A methionine on a loop of the target, a phage tail protein from Betaproteobacteria, sits between a charged arginine and a largely nonpolar helical surface. A 66-residue minibinder with three helices is modelled across this site. Every structure and binding effect described here is computed, and none has been measured.

Target sequence: MSEPITLEKPIARGEQTIPAITLRKPDAGALRGIVLSDLLRMEAGAVADLLPRITEPPLLPHEVARMDAADLMACAVEISNFLLPRSLKPAG

Starting binder: MTDAQIERSARFVAFHFRRAAERGSEMDLETVANIGKFLAALRKASPRIFRKLMRAIERALKEMAQ

In silico complex, binder last:
């Protein structure tokens, strides 16, 4: 699971709100039907398609569609970190 | 976006910008273009976060140029 992502725009779900989410590393099942190259190049549509499958709590597709841009970008960066763990830490 | 998330994102963006400048592959250029779309949306939605992120990207790019 990722570190918690505090949402700039908490997601309203009836009387409840979702103020933060975590992301799990996608497995092959979560990636089914998603063009992997689109995820690798940070295409927003592919990110949005993946999020309902890997968020905790699980987000609904229409909730993802209305996410704040900062929240979506934070998710996209985390997904990229899961799939292509570039050396973001200095390798000695 | 927390300060930690801003820094993490900035290093990731700077990495892709530098890679595109050095290699120029079609996938690298498409990644940069998609990052640009995220940045444009962020500027509109959260100008303060956008400015902090752009400063962090600039710092990261300078560090990589050394």

That methionine is the target's Met42, and its neighbour is Arg41. Each variant of the binder is built on, and compared with, the best design so far, called the baseline.

## F38E

Phe38, on the binder's second helix, nestles among target Met42, Ala44, Leu72, Met73 and Ala76. Does F38E impair binding? Yes, predicted binding is severely impaired. The variant cannot be placed on the target with confidence, probably because burying a carboxylate among nonpolar groups is costly.

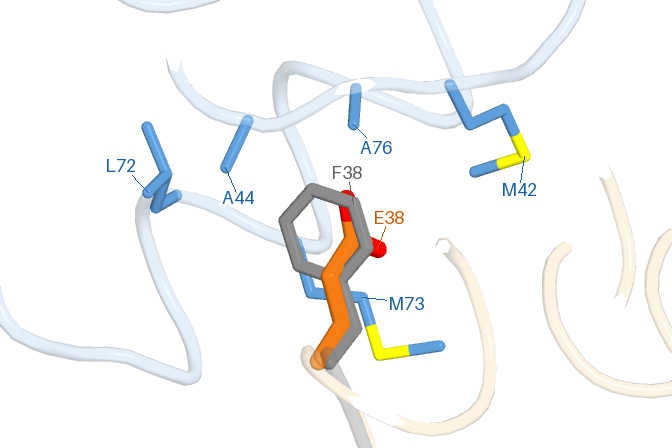
F38E laid onto the baseline pose, with the old side chain gray, the new one orange, and target Met42, Ala44, Leu72, Met73 and Ala76 blue. Only one of the repeated predictions is pictured each time, with dashes for its possible hydrogen bonds; only those that persist from model to model count as bonds in the text.

## R8Y+F15Y+F38I

In the binder, Arg8 forms a salt bridge with target Glu78, Phe15 has no lasting contact, and Phe38 fills the nonpolar pocket. Does R8Y+F15Y+F38I show enhanced affinity over the baseline? No, predicted affinity is greatly diminished. No reliable pose emerges. Losing the salt bridge or the ring at position 38 could be responsible, but the effects cannot be separated.

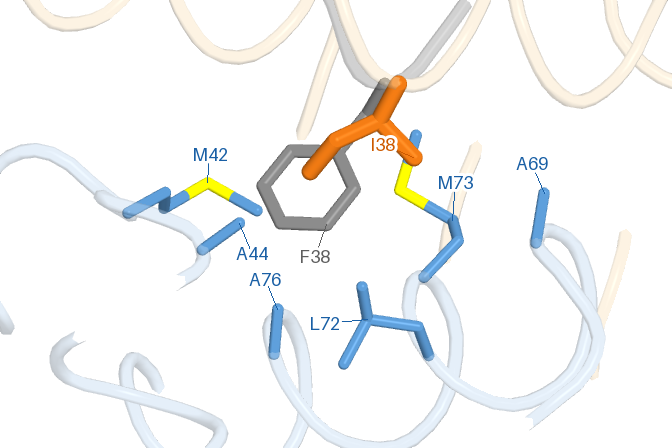
F38I among target Met42, Ala44, Ala69, Leu72, Met73 and Ala76.

## F38G

F38G removes the side chain lying between target Met42 and Met73. How would you characterise its impact on the bound state? The modelled complex is strongly destabilised. Its arrangement becomes uncertain, plausibly because glycine leaves the pocket empty and loosens the helix.

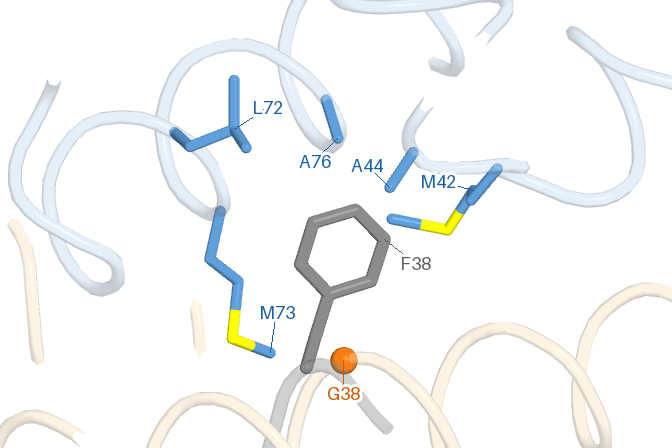
F38G with target Met42, Ala44, Leu72, Met73 and Ala76.

## E30D

Glu30, on the binder's second helix, rests against target Arg41 and forms a salt bridge with it. If we make E30D, do we lose affinity? No, we gain a great deal in the prediction, and E30D enters the baseline. Asp30 keeps the salt bridge without the packing. Being one methylene shorter, it may hold the charge in place with less flexibility to give up, though the contacts hardly explain so large a gain.

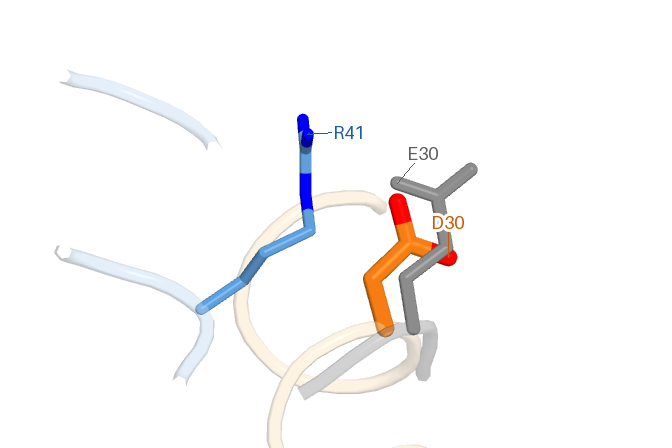
E30D beside target Arg41.

## E7D+N34M+L39F

Binder Glu7 has no steady partner, Asn34 touches target Met42 and hydrogen-bonds to the backbone of target Arg41, and binder Leu39 meets target Met73. If you tried E7D+N34M+L39F, what would you anticipate? A steep decline is predicted. There is no trustworthy pose to inspect. Methionine cannot replace the amide's hydrogen bond, and phenylalanine may crowd the interface, but neither cause is isolated.

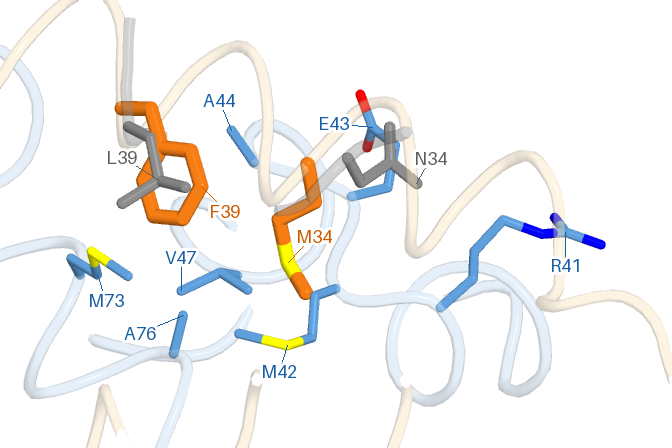
N34M and L39F laid onto the baseline pose, near target Arg41, Met42 and Met73.

## L42I

Leu42, late in the binder's second helix, contacts target Ala70. Does L42I impair binding? No, it improves predicted binding and is carried forward. Ile42 reaches target Ala69 and Met73 as well as Ala70, suggesting that branching nearer the backbone fits this surface better. Elsewhere, binder Phe15 picks up target Lys89 and Pro90.

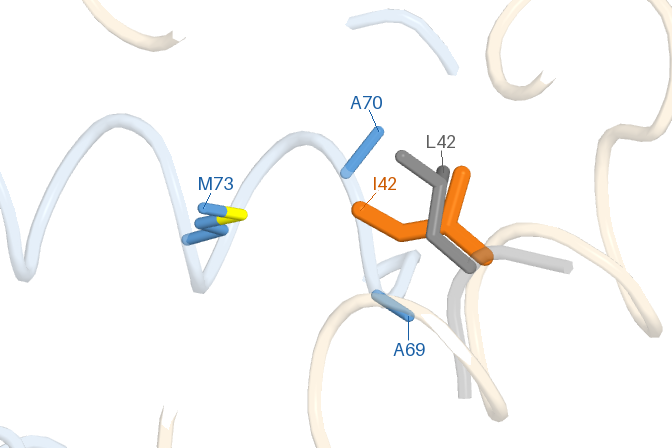
L42I against target Ala69, Ala70 and Met73.

## F38R

Binder Phe38 still occupies the pocket between target Met42 and Met73. Does the F38R variant bind more tightly than the baseline? No, computed affinity is far lower. Arg38 hydrogen-bonds to the backbone of target Met42 and touches Met73, but gives up the ring's other packing. Binder Gln5 also loses its hydrogen bond to the backbone of target Thr6, and binder Leu39 leaves Met73. One new hydrogen bond apparently cannot pay for a charge in this pocket.

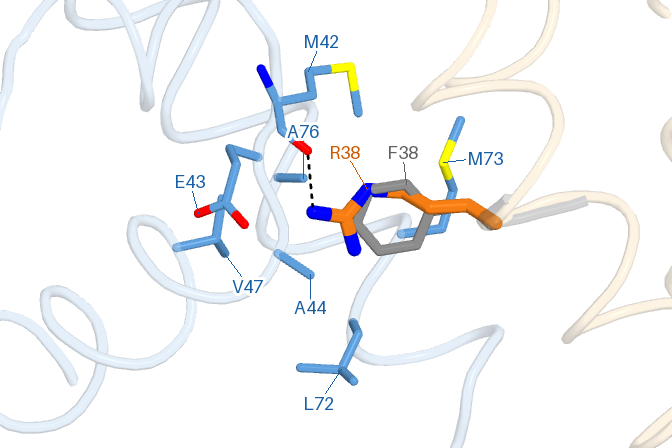
F38R among target Met42, Glu43, Ala44, Leu72, Met73 and Ala76.

## V13A

Val13, on the binder's first helix, only grazes target Met73. What does V13A do to the bound state? Its predicted stability is essentially unaltered, and the baseline keeps valine. Ala13 makes no persistent contact, so the original touch probably contributes little.

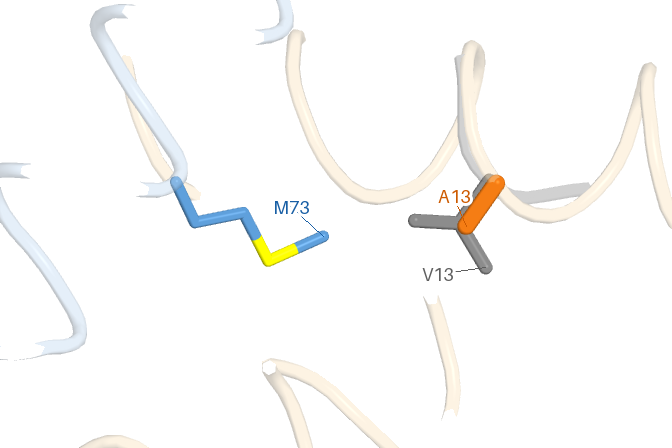
V13A near target Met73.

## A41F

Ala41, on the binder's second helix, lightly brushes target Ala69. If we make A41F, do we lose affinity? Yes, predicted affinity falls. The ring still only brushes Ala69, while binder Met27 loses contact with target Arg41. The added bulk seems to disturb the fit without supplying useful packing.

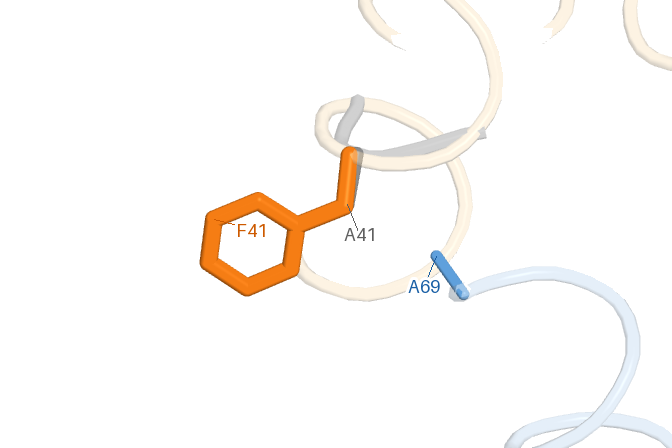
A41F beside target Ala69.

## F15Y+I35F+L39Y

Binder Phe15 now lies along target Leu88, Lys89 and Pro90, while binder Ile35 and Leu39 meet target Met42 and Met73 respectively. What would you expect from F15Y+I35F+L39Y? The prediction is a large decline. All three keep their partners, Tyr15 adds a hydrogen bond to the Leu88 backbone, and Phe35 reaches Met73, but binder Gln5 loses its bond to target Thr6. Two new rings may crowd the methionines, although no single mutation can be blamed.

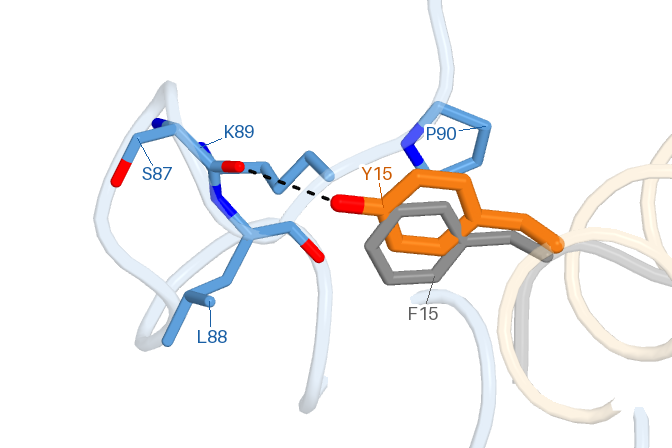
F15Y alongside target Ser87, Leu88, Lys89 and Pro90.

## S46G

Ser46, in a binder loop, hydrogen-bonds to target Asp68. Does S46G impair binding? Yes, modelled binding is weaker. Gly46 has no stable contact, and the likely costs are the missing hydroxyl and a floppier loop.

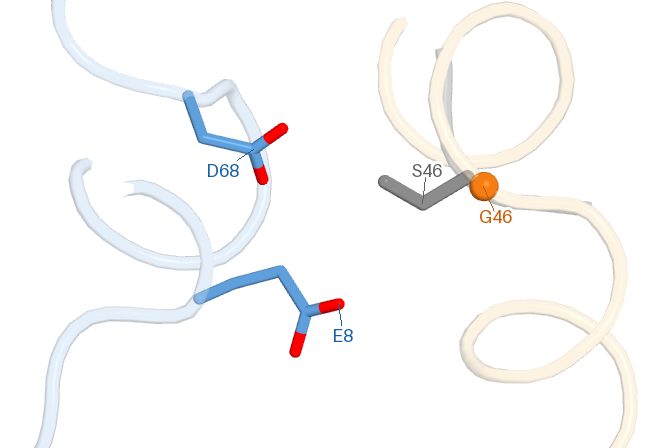
S46G near target Glu8 and Asp68.

## S9T+R43E+A45E

Ser9, on the binder's first helix, skims target Ala74 and Val77. On its second helix, Arg43 has no regular partner and Ala45 just reaches target Asp68. Does S9T+R43E+A45E show enhanced affinity over the baseline? Yes, predicted affinity is enhanced, and all three mutations are kept.

Thr9, with its extra methyl group, presses against target Met73 and Val77. Glu45 touches target Ala69 and hydrogen-bonds to its backbone, while Glu43 stays out of contact. These gains may outweigh repulsion between Glu45 and target Asp68, but the credit belongs to the set.

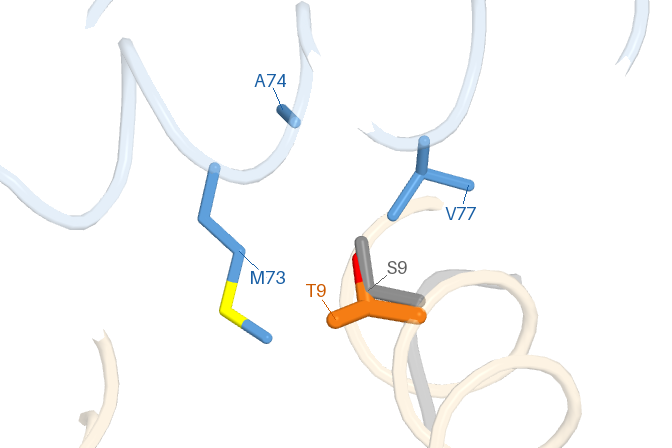
S9T with target Met73, Ala74 and Val77.

## L53V

Leu53, on the binder's third helix, now has only marginal contact with target Met73. How does L53V affect the bound state? It is about as stable in the model, and leucine stays. The shorter valine makes no steady contact, which suggests this position is peripheral.

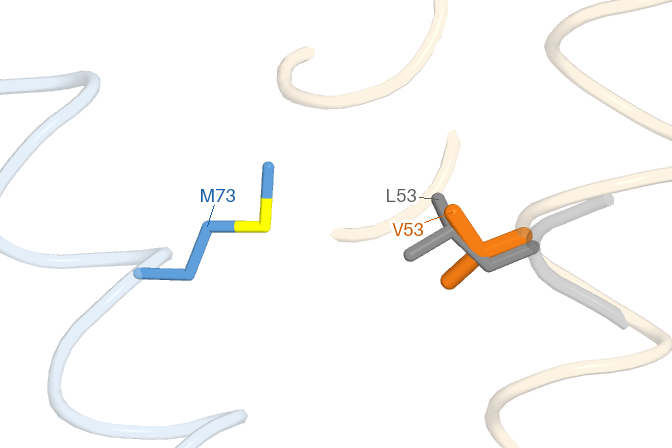
L53V near target Met73.

## R11H

Arg11, on the binder's first helix, glances off target Pro90 and Ala91. If we make R11H, do we lose affinity? No, predicted affinity is kept, though the baseline does not change. His11 finds no lasting partner, so those light contacts with the target's tail appear dispensable.

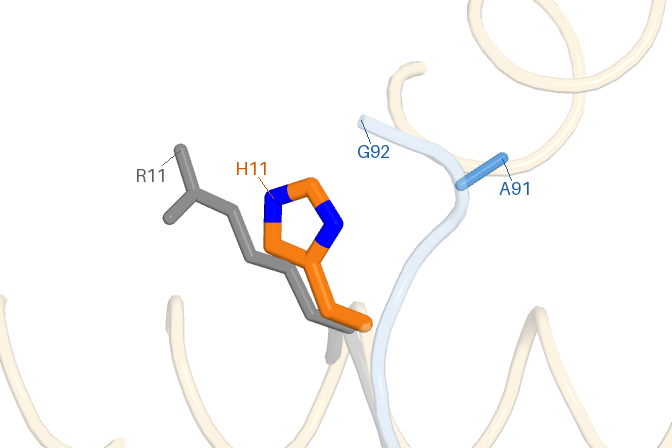
R11H near target Ala91 and Gly92.

## F38M

The ring of binder Phe38 spans target Met42, Ala44, Leu72, Met73 and Ala76. If you tried F38M, what would you anticipate? Computed binding declines. Met38 retains most of these partners but misses Leu72, and binder Met1 and Gln5 lose their respective contacts with target Ala70 and Thr6. A flexible nonpolar chain probably fills the pocket less completely than a rigid ring.

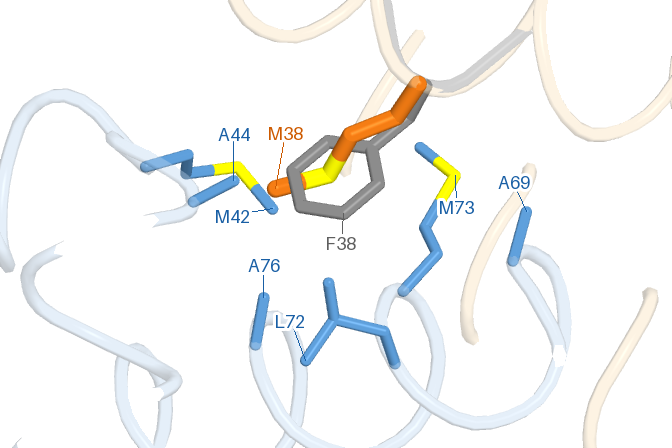
F38M among target Met42, Ala44, Ala69, Leu72, Met73 and Ala76.

## I35L

Ile35, on the binder's second helix, leans on target Met42. Does I35L impair binding? No, predicted binding is left intact, and the baseline retains isoleucine. Leu35 also meets Met42, although binder Thr9 loses target Val77. Either isomer seems able to cover the methionine.

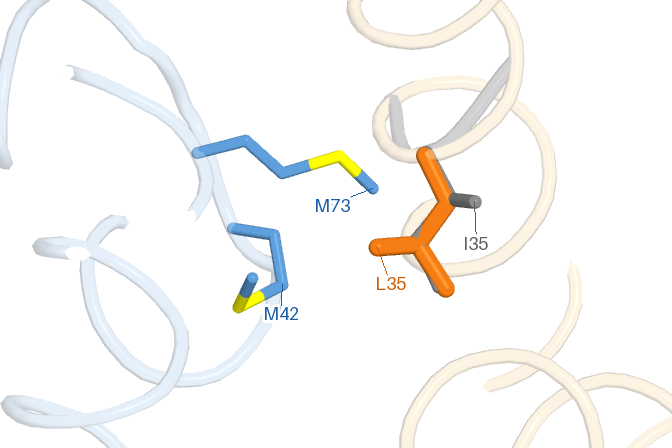
I35L beside target Met42 and Met73.

## F15W

Phe15, on the binder's first helix, rests on target Leu88 and Pro90 in this baseline. Does the F15W variant show enhanced affinity? No, predicted affinity is comparable, so phenylalanine remains. Trp15 additionally touches target Leu84 and Lys89, but extra contact near a potentially mobile chain end may be worth little.

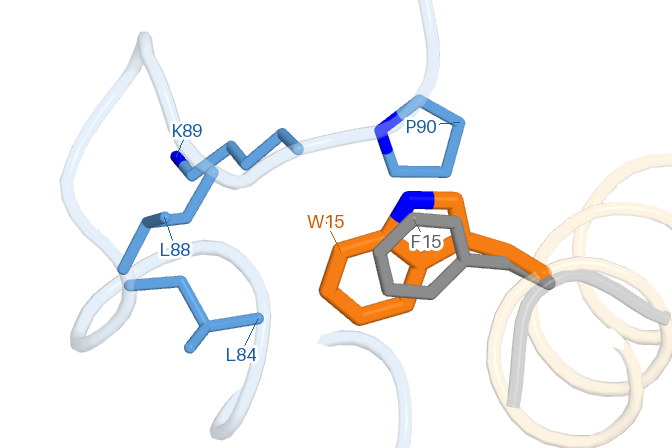
F15W alongside target Leu84, Leu88, Lys89 and Pro90.

## What the target wants

The best design combines E30D+L42I+S9T+R43E+A45E. It is predicted to bind far better than the starting binder, and its interface is modelled with confidence.

Final binder: MTDAQIERTARFVAFHFRRAAERGSEMDLDTVANIGKFLAAIEKESPRIFRKLMRAIERALKEMAQ

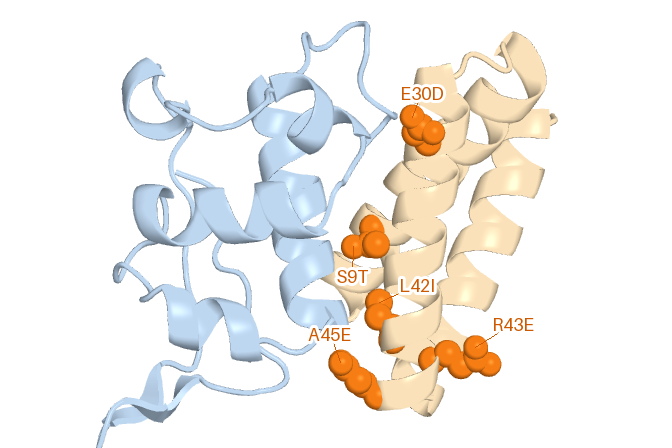
The final complex, with the target pale blue, the binder pale orange, and side chains changed from the start as orange spheres.

The predictions favour a nonpolar centre built around phenylalanine at binder position 38, between target Met42 and Met73. Medium-sized aliphatic residues surround it: isoleucine or leucine at 35, leucine at 39 and isoleucine at 42. Binder Phe12 and Met27 extend the packing, though neither is varied.

Around the rim, the models prefer aspartate at binder position 30 for target Arg41, and serine at 46 for target Asp68. Binder Thr9, Glu43 and Glu45 are favoured as a group. Binder Arg8 and Asn34 make polar contacts that look worth keeping, although neither is tested alone. Positions 11, 13, 15 and 53 tolerate the single mutations tried.

The predictions argue against charge, glycine or even methionine at binder position 38, a bulky ring at 41, and glycine at 46. Aromatic residues at 35 and 39 also deserve caution, though that evidence comes only from combined mutations.